# Mutating a minibinder against a *Lancefieldella rimae* helix-turn-helix protein

The target is a DNA-binding helix-turn-helix protein from *Lancefieldella rimae*, and the starting binder has 63 residues.

Target sequence: MGFSENLEALLVLKNVTQDEIARLSGVTAGAVTGWRKGSLPRKESLKKLCNAFGISEDDLISDTYGLAQKYKSTLSSDEQIKIPLIKVLFDTHGNVKEDSCILISIPAYIAQNRKNLFAFIVEDDGYNLKIPQGVAVVVDPNEKQPKNGSIVAVEVLNYQELSTLWNQKSYVILRTWNEGAKHLMLSPYSHNKNLDDIIIGISDIDSTIEVLGTIIWFQPLKTL

Starting binder: GLIREMIEIALLFEIILEKGVKRVKRRAKKRGDTEGLEELIEEVKEKVMKLSFRYLILLLLSQ

Modelled complex:
């Protein structure tokens, strides 16, 4: 039972779907359904999960020291905090855009030790396999060096040179961050198969994009 | 509670201000034109501070 409970904790803490677990583990969605019902993964699938999320095998298999027990009080809390919902703050010309001032509530456990969180509404179709367009995403702006594999919110600068690649209705995109020695690669995760990786020389990052921060949560907007 | 949330909003807008100033400077460098740069920076500061104040008021009214 430890694995199934730790897997449920992983889904909540990382805000991931069963389909994403299946893909990251190299198994079918039906296999993940079995895991959630108490079946155990093969060792190779367990290693793939641990590598994908940067966690130990004990985080997933231990009844005593796994994710479900480590975060028991956090996962059982219903406390909310309020954060600003902000639309794009700066256009590609550097002008500040005014927006309606809205606060949204998010689960307090998402914030944990994080500071200065804000949210915006996703308009970009670059990450809709995980994060549907129209939801609020929560951004941690304090991670100045995103880790590889992180989902980042970036504003695309010089959009006139890139406008054919992005809809002019959205200046903020969500992509997977993968920084190598010579190039940064920003990868989509989208139903839109026409989207390609964006490859930026390390020396061109500051002239090409502005990193808003990493995505730590998303949720539907409340009914109006 | 409330004081913590107000501090978090103020610090968020300091981060936003830094990004806005950086963006204005980056644009000036790319164009090779620094005329009026200080005025643009002050404009960003004023707009960000006004936005920050509006969110702080909204937080207070939500109590």
């Amino acid at each position: 039972m430890g694995f199934s409970e730790n897997l449920e904790a992983l889904l909540v803490l990382k805000n991931v779907t069963q389909d994403e677990i299946a893909r990251l583990s190299g198994v079918t969605a039906g296999a993940v359904t079995g895991w959630r019902k108490g079946s155990l993964p093969r060792k190779e699938s367990l290693k793939k999960l641990c590598n994908a999320f940067g966690i130990s095998e004990d985080d997933l298999i231990s009844d005593t020291y796994g994710l479900a027990q480590k975060y028991k009080s956090t996962l059982s809390s219903d406390e909310q905090i309020k954060i600003p919902l902000i639309k794009v703050l700066f256009d590609t010309h550097g002008n500040v855009k005014e927006d309606s001032c809205i606060l949204i509530s998010i689960p307090a456990y998402i914030a944990q030790n994080r500071k200065n969180l804000f949210a915006f509404i996703v308009e970009d179709d670059g990450y809709n396999l995980k994060i549907p367009q129209g939801v609020a995403v929560v951004v941690d702006p304090n991670e100045k060096q995103p880790k590889n594999g992180s989902i980042v919110a970036v504003e695309v600068l010089n959009y006139q040179e890139l406008s054919t690649l992005w809809n002019q209705k959205s200046y903020v995109i969500l992509r997977t961050w993968n920084e190598g020695a010579k190039h940064l690669m920003l990868s989509p995760y989208s139903h839109n198969k026409n989207l390609d990786d964006i490859i930026i020389g390390i020396s061109d990052i500051d002239s090409t994009i502005e990193v808003l921060g990493t995505i730590i949560w998303f949720q539907p907007l409340k009914t109006l | 509670g409330l004081i913590r949330e107000m501090i978090e909003i103020a610090l968020l807008f300091e981060i936003i201000l830094e990004k806005g100033v950086k963006r204005v400077k980056r644009r000036a460098k790319k164009r090779g034109d620094t005329e009026g740069l200080e005025e643009l920076i002050e404009e960003v500061k004023e707009k960000v501070m006004k936005l920050s104040f509006r969110y702080l008021i909204l937080l207070l009214l939500s109590q």

The binder lays two helices across target strands and loops. On helix 1, Ile9, Leu12 and Ile16 cover a nonpolar stretch formed by target Pro84, Phe118 and Phe90. Binder Glu5 and Glu8 hydrogen-bond to the target's Lys82 backbone and Asn116, respectively, while Lys19 and Arg23 form salt bridges with target Glu210 and Glu155. On helix 2, Tyr55, Leu58 and Leu59 rest against the surface around target Cys101 and Leu103.

All structures and binding outcomes here are computed, not measured. Each step mutates the current lead, meaning the best design so far. Below, residues numbered up to 63 belong to the binder, and higher numbers to the target.

## Step 1: Leu11→Gln

Predicted binding improves over the starting design. Leu11, on helix 1, only grazes target Asn116, whereas glutamine hydrogen-bonds to it. The gain may come from that bond or simply from removing a greasy side chain beside a polar one. This variant becomes the current lead.

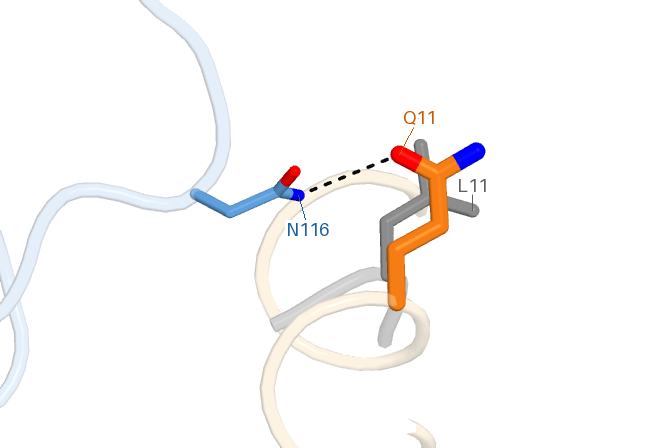
Leu11→Gln beside target Asn116, with the old side chain gray, the new one orange and target residues blue. The close-ups each come from a single predicted structure, whose polar contacts are dashed; the discussion ignores those that don't recur across predictions.

## Step 2: Leu59→Asp

Predicted affinity is far lower than the current lead's. Leu59, on helix 2, lies against target Leu103; with aspartate, the binder has no reliable placement. Pressing a charge against a hydrocarbon side chain probably costs water interactions that nothing replaces. Leucine stays.

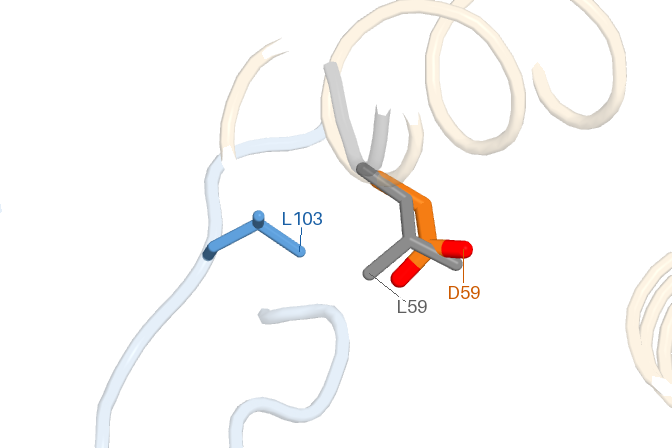
Leu59→Asp beside target Leu103.

## Step 3: Leu12→Val, Ile16→Phe, Lys19→Ile and Leu51→Ile

This binder is a stronger predicted hit than the current lead. Val12 keeps target Pro84 and Phe118 and adds Asn116. Phe16 retains Leu89 and exchanges Phe90 for Ile86 and Phe118, a nonpolar setting suited to an aromatic ring. Ile19 gives up lysine's salt bridge to Glu210 and backbone bond to Val211, but still leans on Glu210.

On helix 2, Ile51 now meets target Leu89, and the unchanged Phe13 on helix 1 gains Ile86. Better hydrophobic packing plausibly outweighs the lost polar bonds, though no single mutation can be credited. All four carry forward.

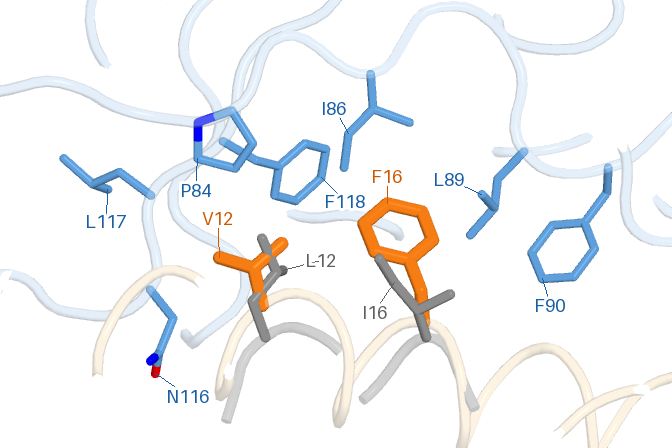
Leu12→Val and Ile16→Phe among target Pro84, Ile86, Leu89, Phe90, Asn116 and Phe118.

## Step 4: Glu8→Arg, Arg23→Asn, Arg27→His and Leu58→Phe

In the model, this variant looks like a much worse binder than the current lead. Arg8 loses glutamate's hydrogen bonds to target Asn116, Asn23 loses the Glu155 salt bridge, and His27 loses the bond to the His93 backbone. Phe58 keeps Leu103 and adds Cys101, but the binder shifts. Losing polar anchors along helix 1 may explain the drop. None is kept.

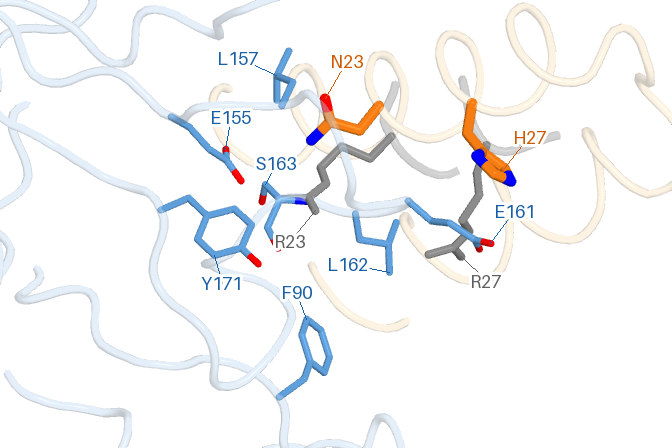
Arg23→Asn and Arg27→His near target Glu155, Leu157, Glu161 and Tyr171.

## Step 5: Phe16→Gln and Tyr55→Phe

Predicted recognition of the target is much poorer, with no dependable docking. Glutamine puts a polar amide where Phe16 meets target Ile86, Leu89 and Phe118. Tyr55 hydrogen-bonds to Asp99 and the backbones of Leu85 and Ile102, and phenylalanine lacks its hydroxyl. Either change could be responsible, and both are dropped.

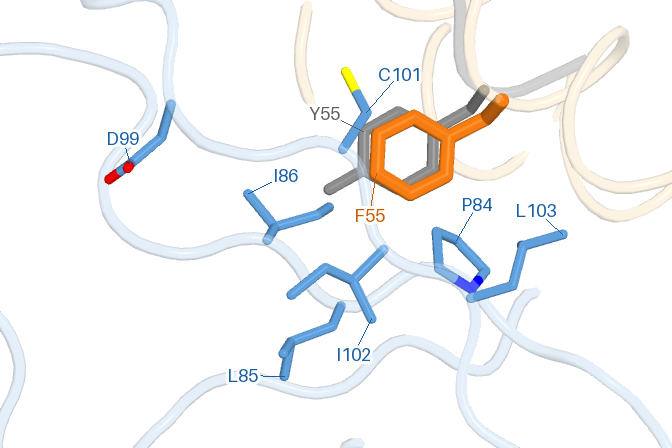
Tyr55→Phe beside target Pro84, Leu85, Asp99, Cys101 and Ile102.

## Step 6: Lys30→Asn and Ile51→Leu

The computed effect on binding is unfavorable. Lys30, late in helix 1, only brushes the target, and asparagine makes no lasting contact. Leu51 sits against target Asp99 instead of Leu89, trading a nonpolar partner for a charged one, which may account for the decline. The current lead stands.

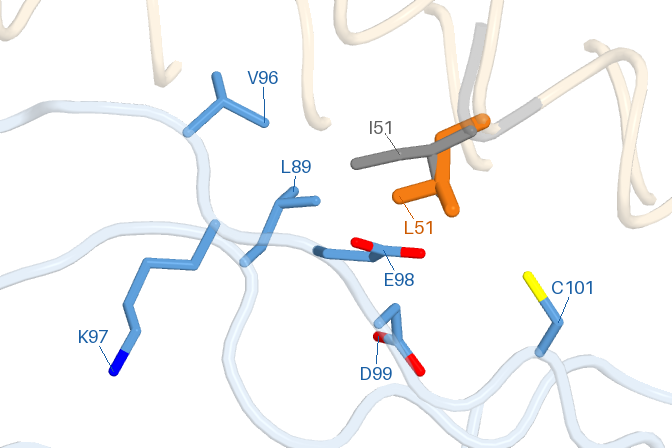
Ile51→Leu near target Leu89 and Asp99.

## Step 7: Glu5→Leu and Arg54→Lys

Predicted binding weakens sharply. Leucine cannot reproduce Glu5's hydrogen bond to the target Lys82 backbone. Lys54 still touches Cys101 but loses the Glu98 salt bridge, so keeping a charge does not guarantee keeping its partner. Bonds from binder Gln11 and Tyr55 also disappear, suggesting wider loosening. Neither mutation is retained.

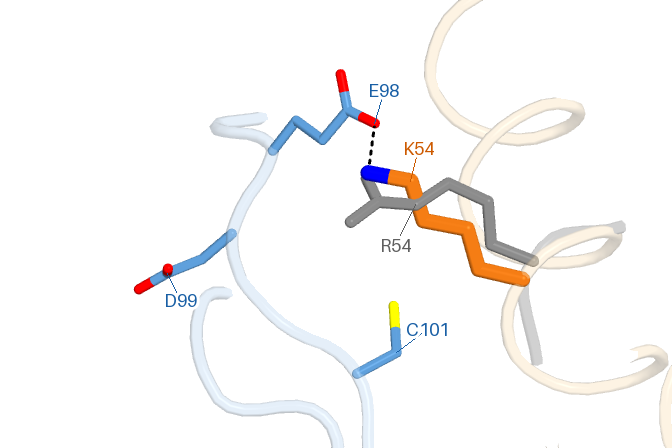
Arg54→Lys beside target Glu98, Asp99 and Cys101.

## Step 8: Ile9→Leu and Val12→Ala

Modelled affinity is far lower, and the complex has no trustworthy arrangement. Ile9 and Val12 both sit on target Pro84, with Val12 also reaching Asn116 and Phe118. Alanine may leave a gap, while leucine's different branching may fit poorly. Both are discarded.

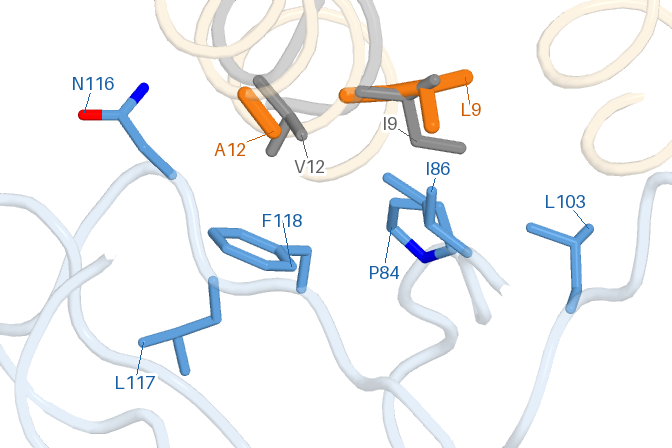
Ile9→Leu and Val12→Ala near target Pro84, Asn116 and Phe118.

## Step 9: Arg23→His and Leu59→Phe

The prediction makes this a stronger hit than the current lead. His23 exchanges arginine's bonds with target Glu155 and Tyr171 for a backbone hydrogen bond to Glu161 and packing against Leu162. Phe59 keeps leucine's partners, Lys82 and Leu103, offering them a broader nonpolar face.

The binder also shifts: Lys30 gains target Tyr159 and Lys47 gains Phe90 and Gly94, while Phe16 leaves Leu89. The benefit could come from either mutation or the new placement. Both join the current lead.

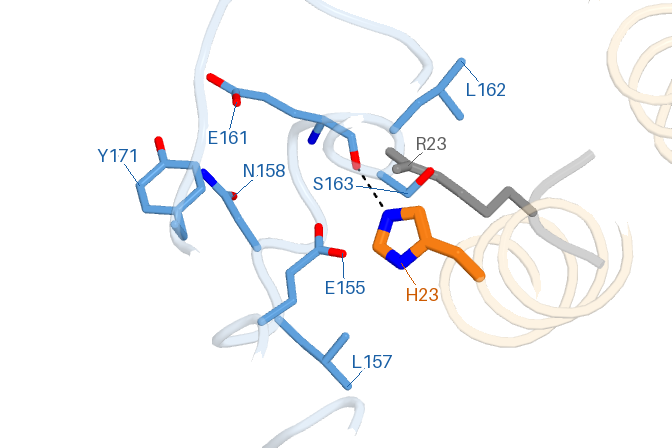
Arg23→His near target Glu155, Glu161, Leu162 and Tyr171.

## Step 10: Phe13→Trp, Phe16→Tyr, Arg31→Lys and Glu43→Gln

This variant looks like a far worse binder in the prediction, which finds no convincing placement. Phe13 and Phe16 share target Ile86 and touch Pro84 and Phe118, respectively. Tryptophan's bulk or tyrosine's hydroxyl may not fit this nonpolar patch. Arg31 and Glu43 have little or no target contact, making them less likely causes. All four are set aside.

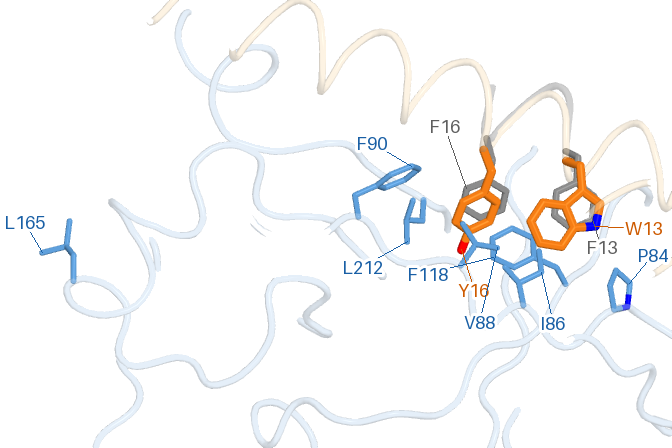
Phe13→Trp and Phe16→Tyr near target Pro84, Ile86, Phe90 and Phe118.

## Step 11: Glu5→Ile, Lys30→Arg, Tyr55→Leu and Gln63→Lys

Computed recognition is much poorer, and docking becomes uncertain. Glu5 and the terminal Gln63 only skim the target here, and Lys30 rests on Tyr159. Tyr55 is the main suspect: leucine replaces both the ring lying against Pro84, Cys101 and Leu103 and the hydroxyl available to nearby backbone groups. The current lead is unchanged.

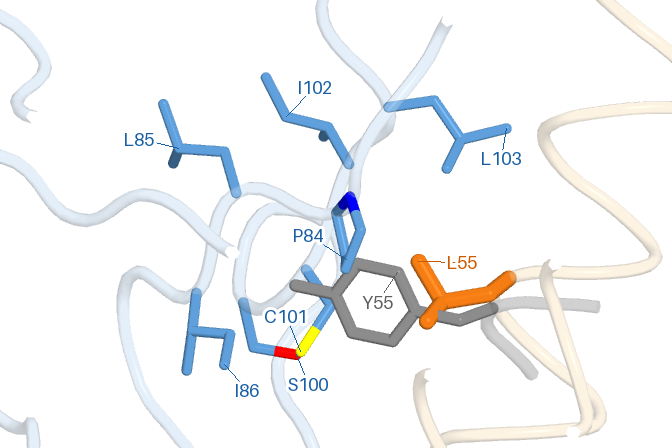
Tyr55→Leu among target Pro84, Leu85, Cys101, Ile102 and Leu103.

## Step 12: Gln11→Gly and Lys22→Arg

The predicted effect on binding is favorable. Gly11 gives up the hydrogen bond to target Asn116, so that bond is dispensable here. Arg22 keeps lysine's salt bridge with Glu210 but not the one with Asp206.

These local losses do not explain the gain. The binder shifts, however, bringing Phe16, Ile19 and His23 onto target Phe90 as Lys47 leaves it. Covering that ring with helix 1 may be what helps. Both mutations carry forward.

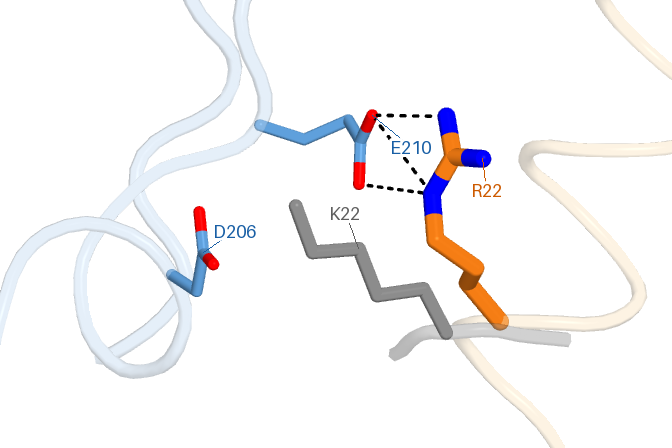
Lys22→Arg beside target Asp206 and Glu210.

## Step 13: Glu5→Thr, Phe13→His, Ile19→Lys and Arg22→Lys

Modelled binding weakens greatly, leaving no credible complex. Threonine may be too short to reach the target Lys82 backbone, and histidine brings polarity to Pro84 and Ile86. Lys19 replaces a nonpolar contact with Phe90, and Lys22 alters the Glu210 pairing. Both lysines were present in the starting design, so they are unlikely to explain the collapse alone. Nothing is kept.

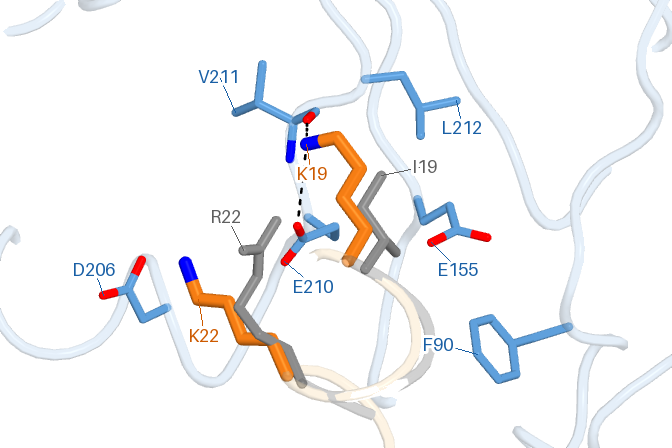
Ile19→Lys and Arg22→Lys near target Phe90, Asp206 and Glu210.

## Step 14: Arg4→Glu and Glu8→Ser

Predicted affinity is similar to the current lead's. Position 4 has no persistent target contact with either charge. Ser8 keeps a hydrogen bond to the target Asn116 backbone while losing glutamate's other contacts there and with Lys115, suggesting that these contribute little. The current lead stays.

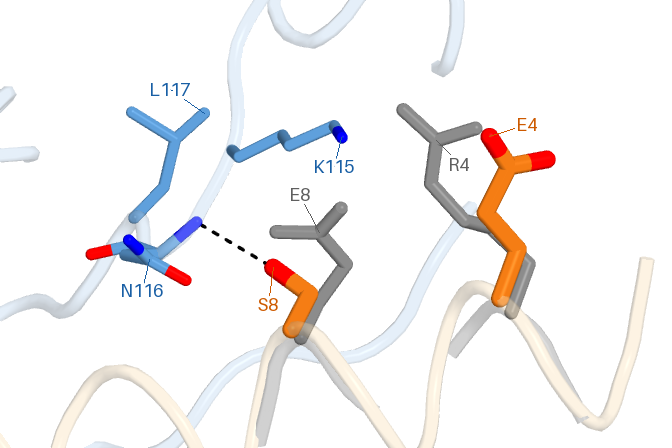
Arg4→Glu and Glu8→Ser, with target Lys115, Asn116 and Leu117.

## Step 15: Glu5→Gln and Glu8→Ser

This binder is a comparable hit in the prediction. Gln5 preserves the contact with target Ile81 and the Lys82 backbone bond, so reach and hydrogen bonding seem to matter more than charge. Ser8 now only grazes Lys115 and Asn116, at no apparent cost. Neither mutation is adopted.

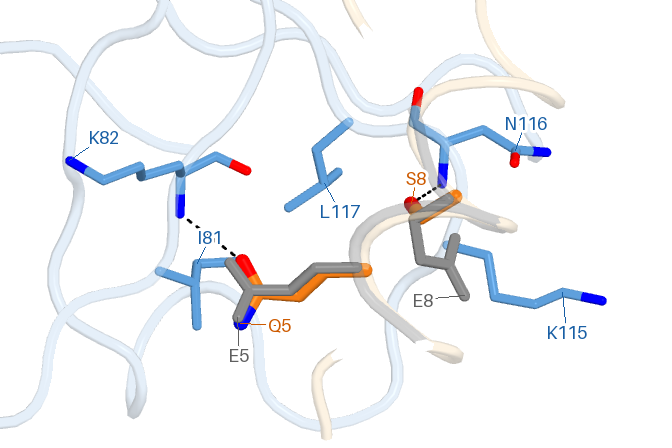
Glu5→Gln and Glu8→Ser near target Ile81, Lys82, Lys115 and Asn116.

## Step 16: Arg26→His

The variant looks like a worse binder in the model. Arg26, on helix 1, lies against target Leu157, hydrogen-bonds to the Asp206 backbone and forms a salt bridge with Glu210. The shorter, mostly neutral histidine meets Tyr159 and Ser207 instead. The binder shifts, and Phe16, Ile19 and His23 all leave Phe90. This lone mutation suggests that arginine holds the helix in position, and Arg26 stays.

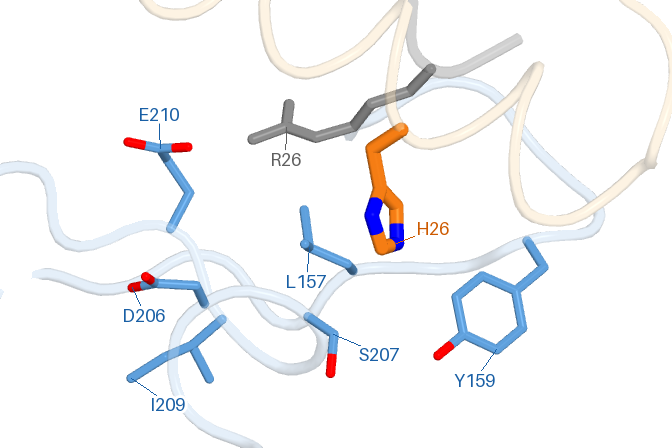
Arg26→His near target Leu157, Tyr159, Asp206, Ser207 and Glu210.

## Step 17: Ile15→Asn, His23→Tyr, Ile51→Thr and Ser62→Gly

Predicted recognition is far poorer, with no reliable bound arrangement. Asparagine makes Ile15's contact with target Asn116 and Pro141 polar. Tyrosine may crowd the spot where His23 meets Phe90 and Gly94 and bonds to Glu155. On helix 2, Thr51 alters a marginal contact and Gly62 removes a side chain touching Lys82. The causes cannot be separated, and all four are dropped.

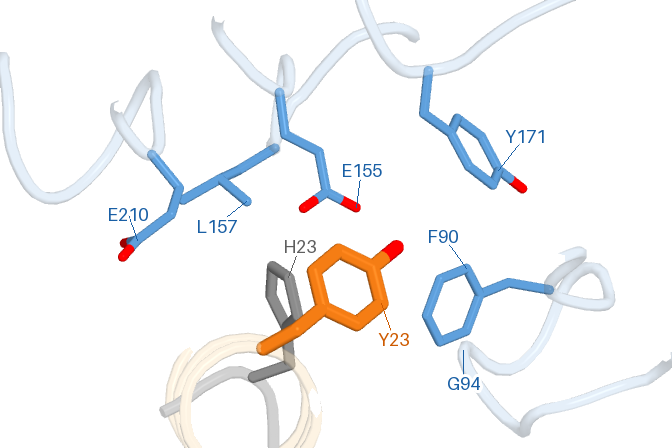
His23→Tyr near target Phe90, Gly94 and Glu155.

## The final design

The best design is the one from step 12, predicted to bind far better than the start and with a confidently modelled interface. It carries Leu11→Gly, Leu12→Val, Ile16→Phe, Lys19→Ile, Lys22→Arg, Arg23→His, Leu51→Ile and Leu59→Phe.

Final binder: GLIREMIEIAGVFEIFLEIGVRHVKRRAKKRGDTEGLEELIEEVKEKVMKISFRYLILFLLSQ

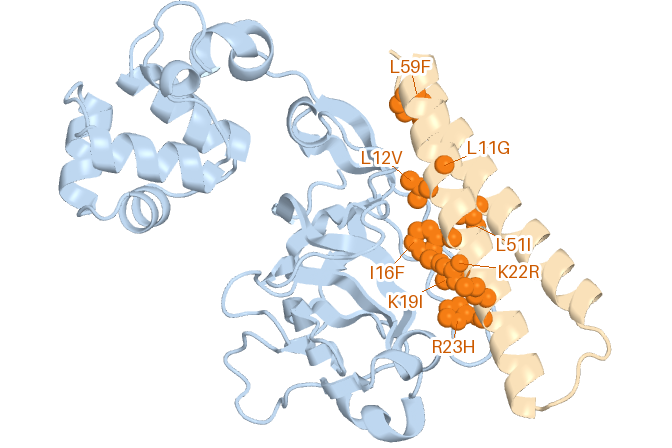
The final complex, with the target pale blue, the binder pale orange and side chains that differ from the start as orange spheres.

## What this target wants from a binder

The predictions favor a closely fitted nonpolar face on helix 1: Ile9, Val12, Phe13, Ile15, Phe16 and Ile19 over target Pro84, Ile86, Phe90, Phe118 and Pro141. Beyond it, His23 suits Phe90 and Glu155, while long, positive side chains at 22 and especially 26 suit Glu210. Position 5 does well with glutamate or glutamine reaching the Lys82 backbone. Positions 4, 8 and 11 appear more forgiving.

On helix 2, the predictions favor Tyr55 for combined packing and hydrogen bonding, Arg54 opposite target Glu98, and hydrophobic residues at 58 and 59 against Leu103.

The clearest changes to avoid are aspartate at 59 and histidine at 26, each tested alone. Evidence from combined mutations also argues, less firmly, against replacing Tyr55, shrinking Val12, or adding polarity or bulk at Phe13 and Phe16.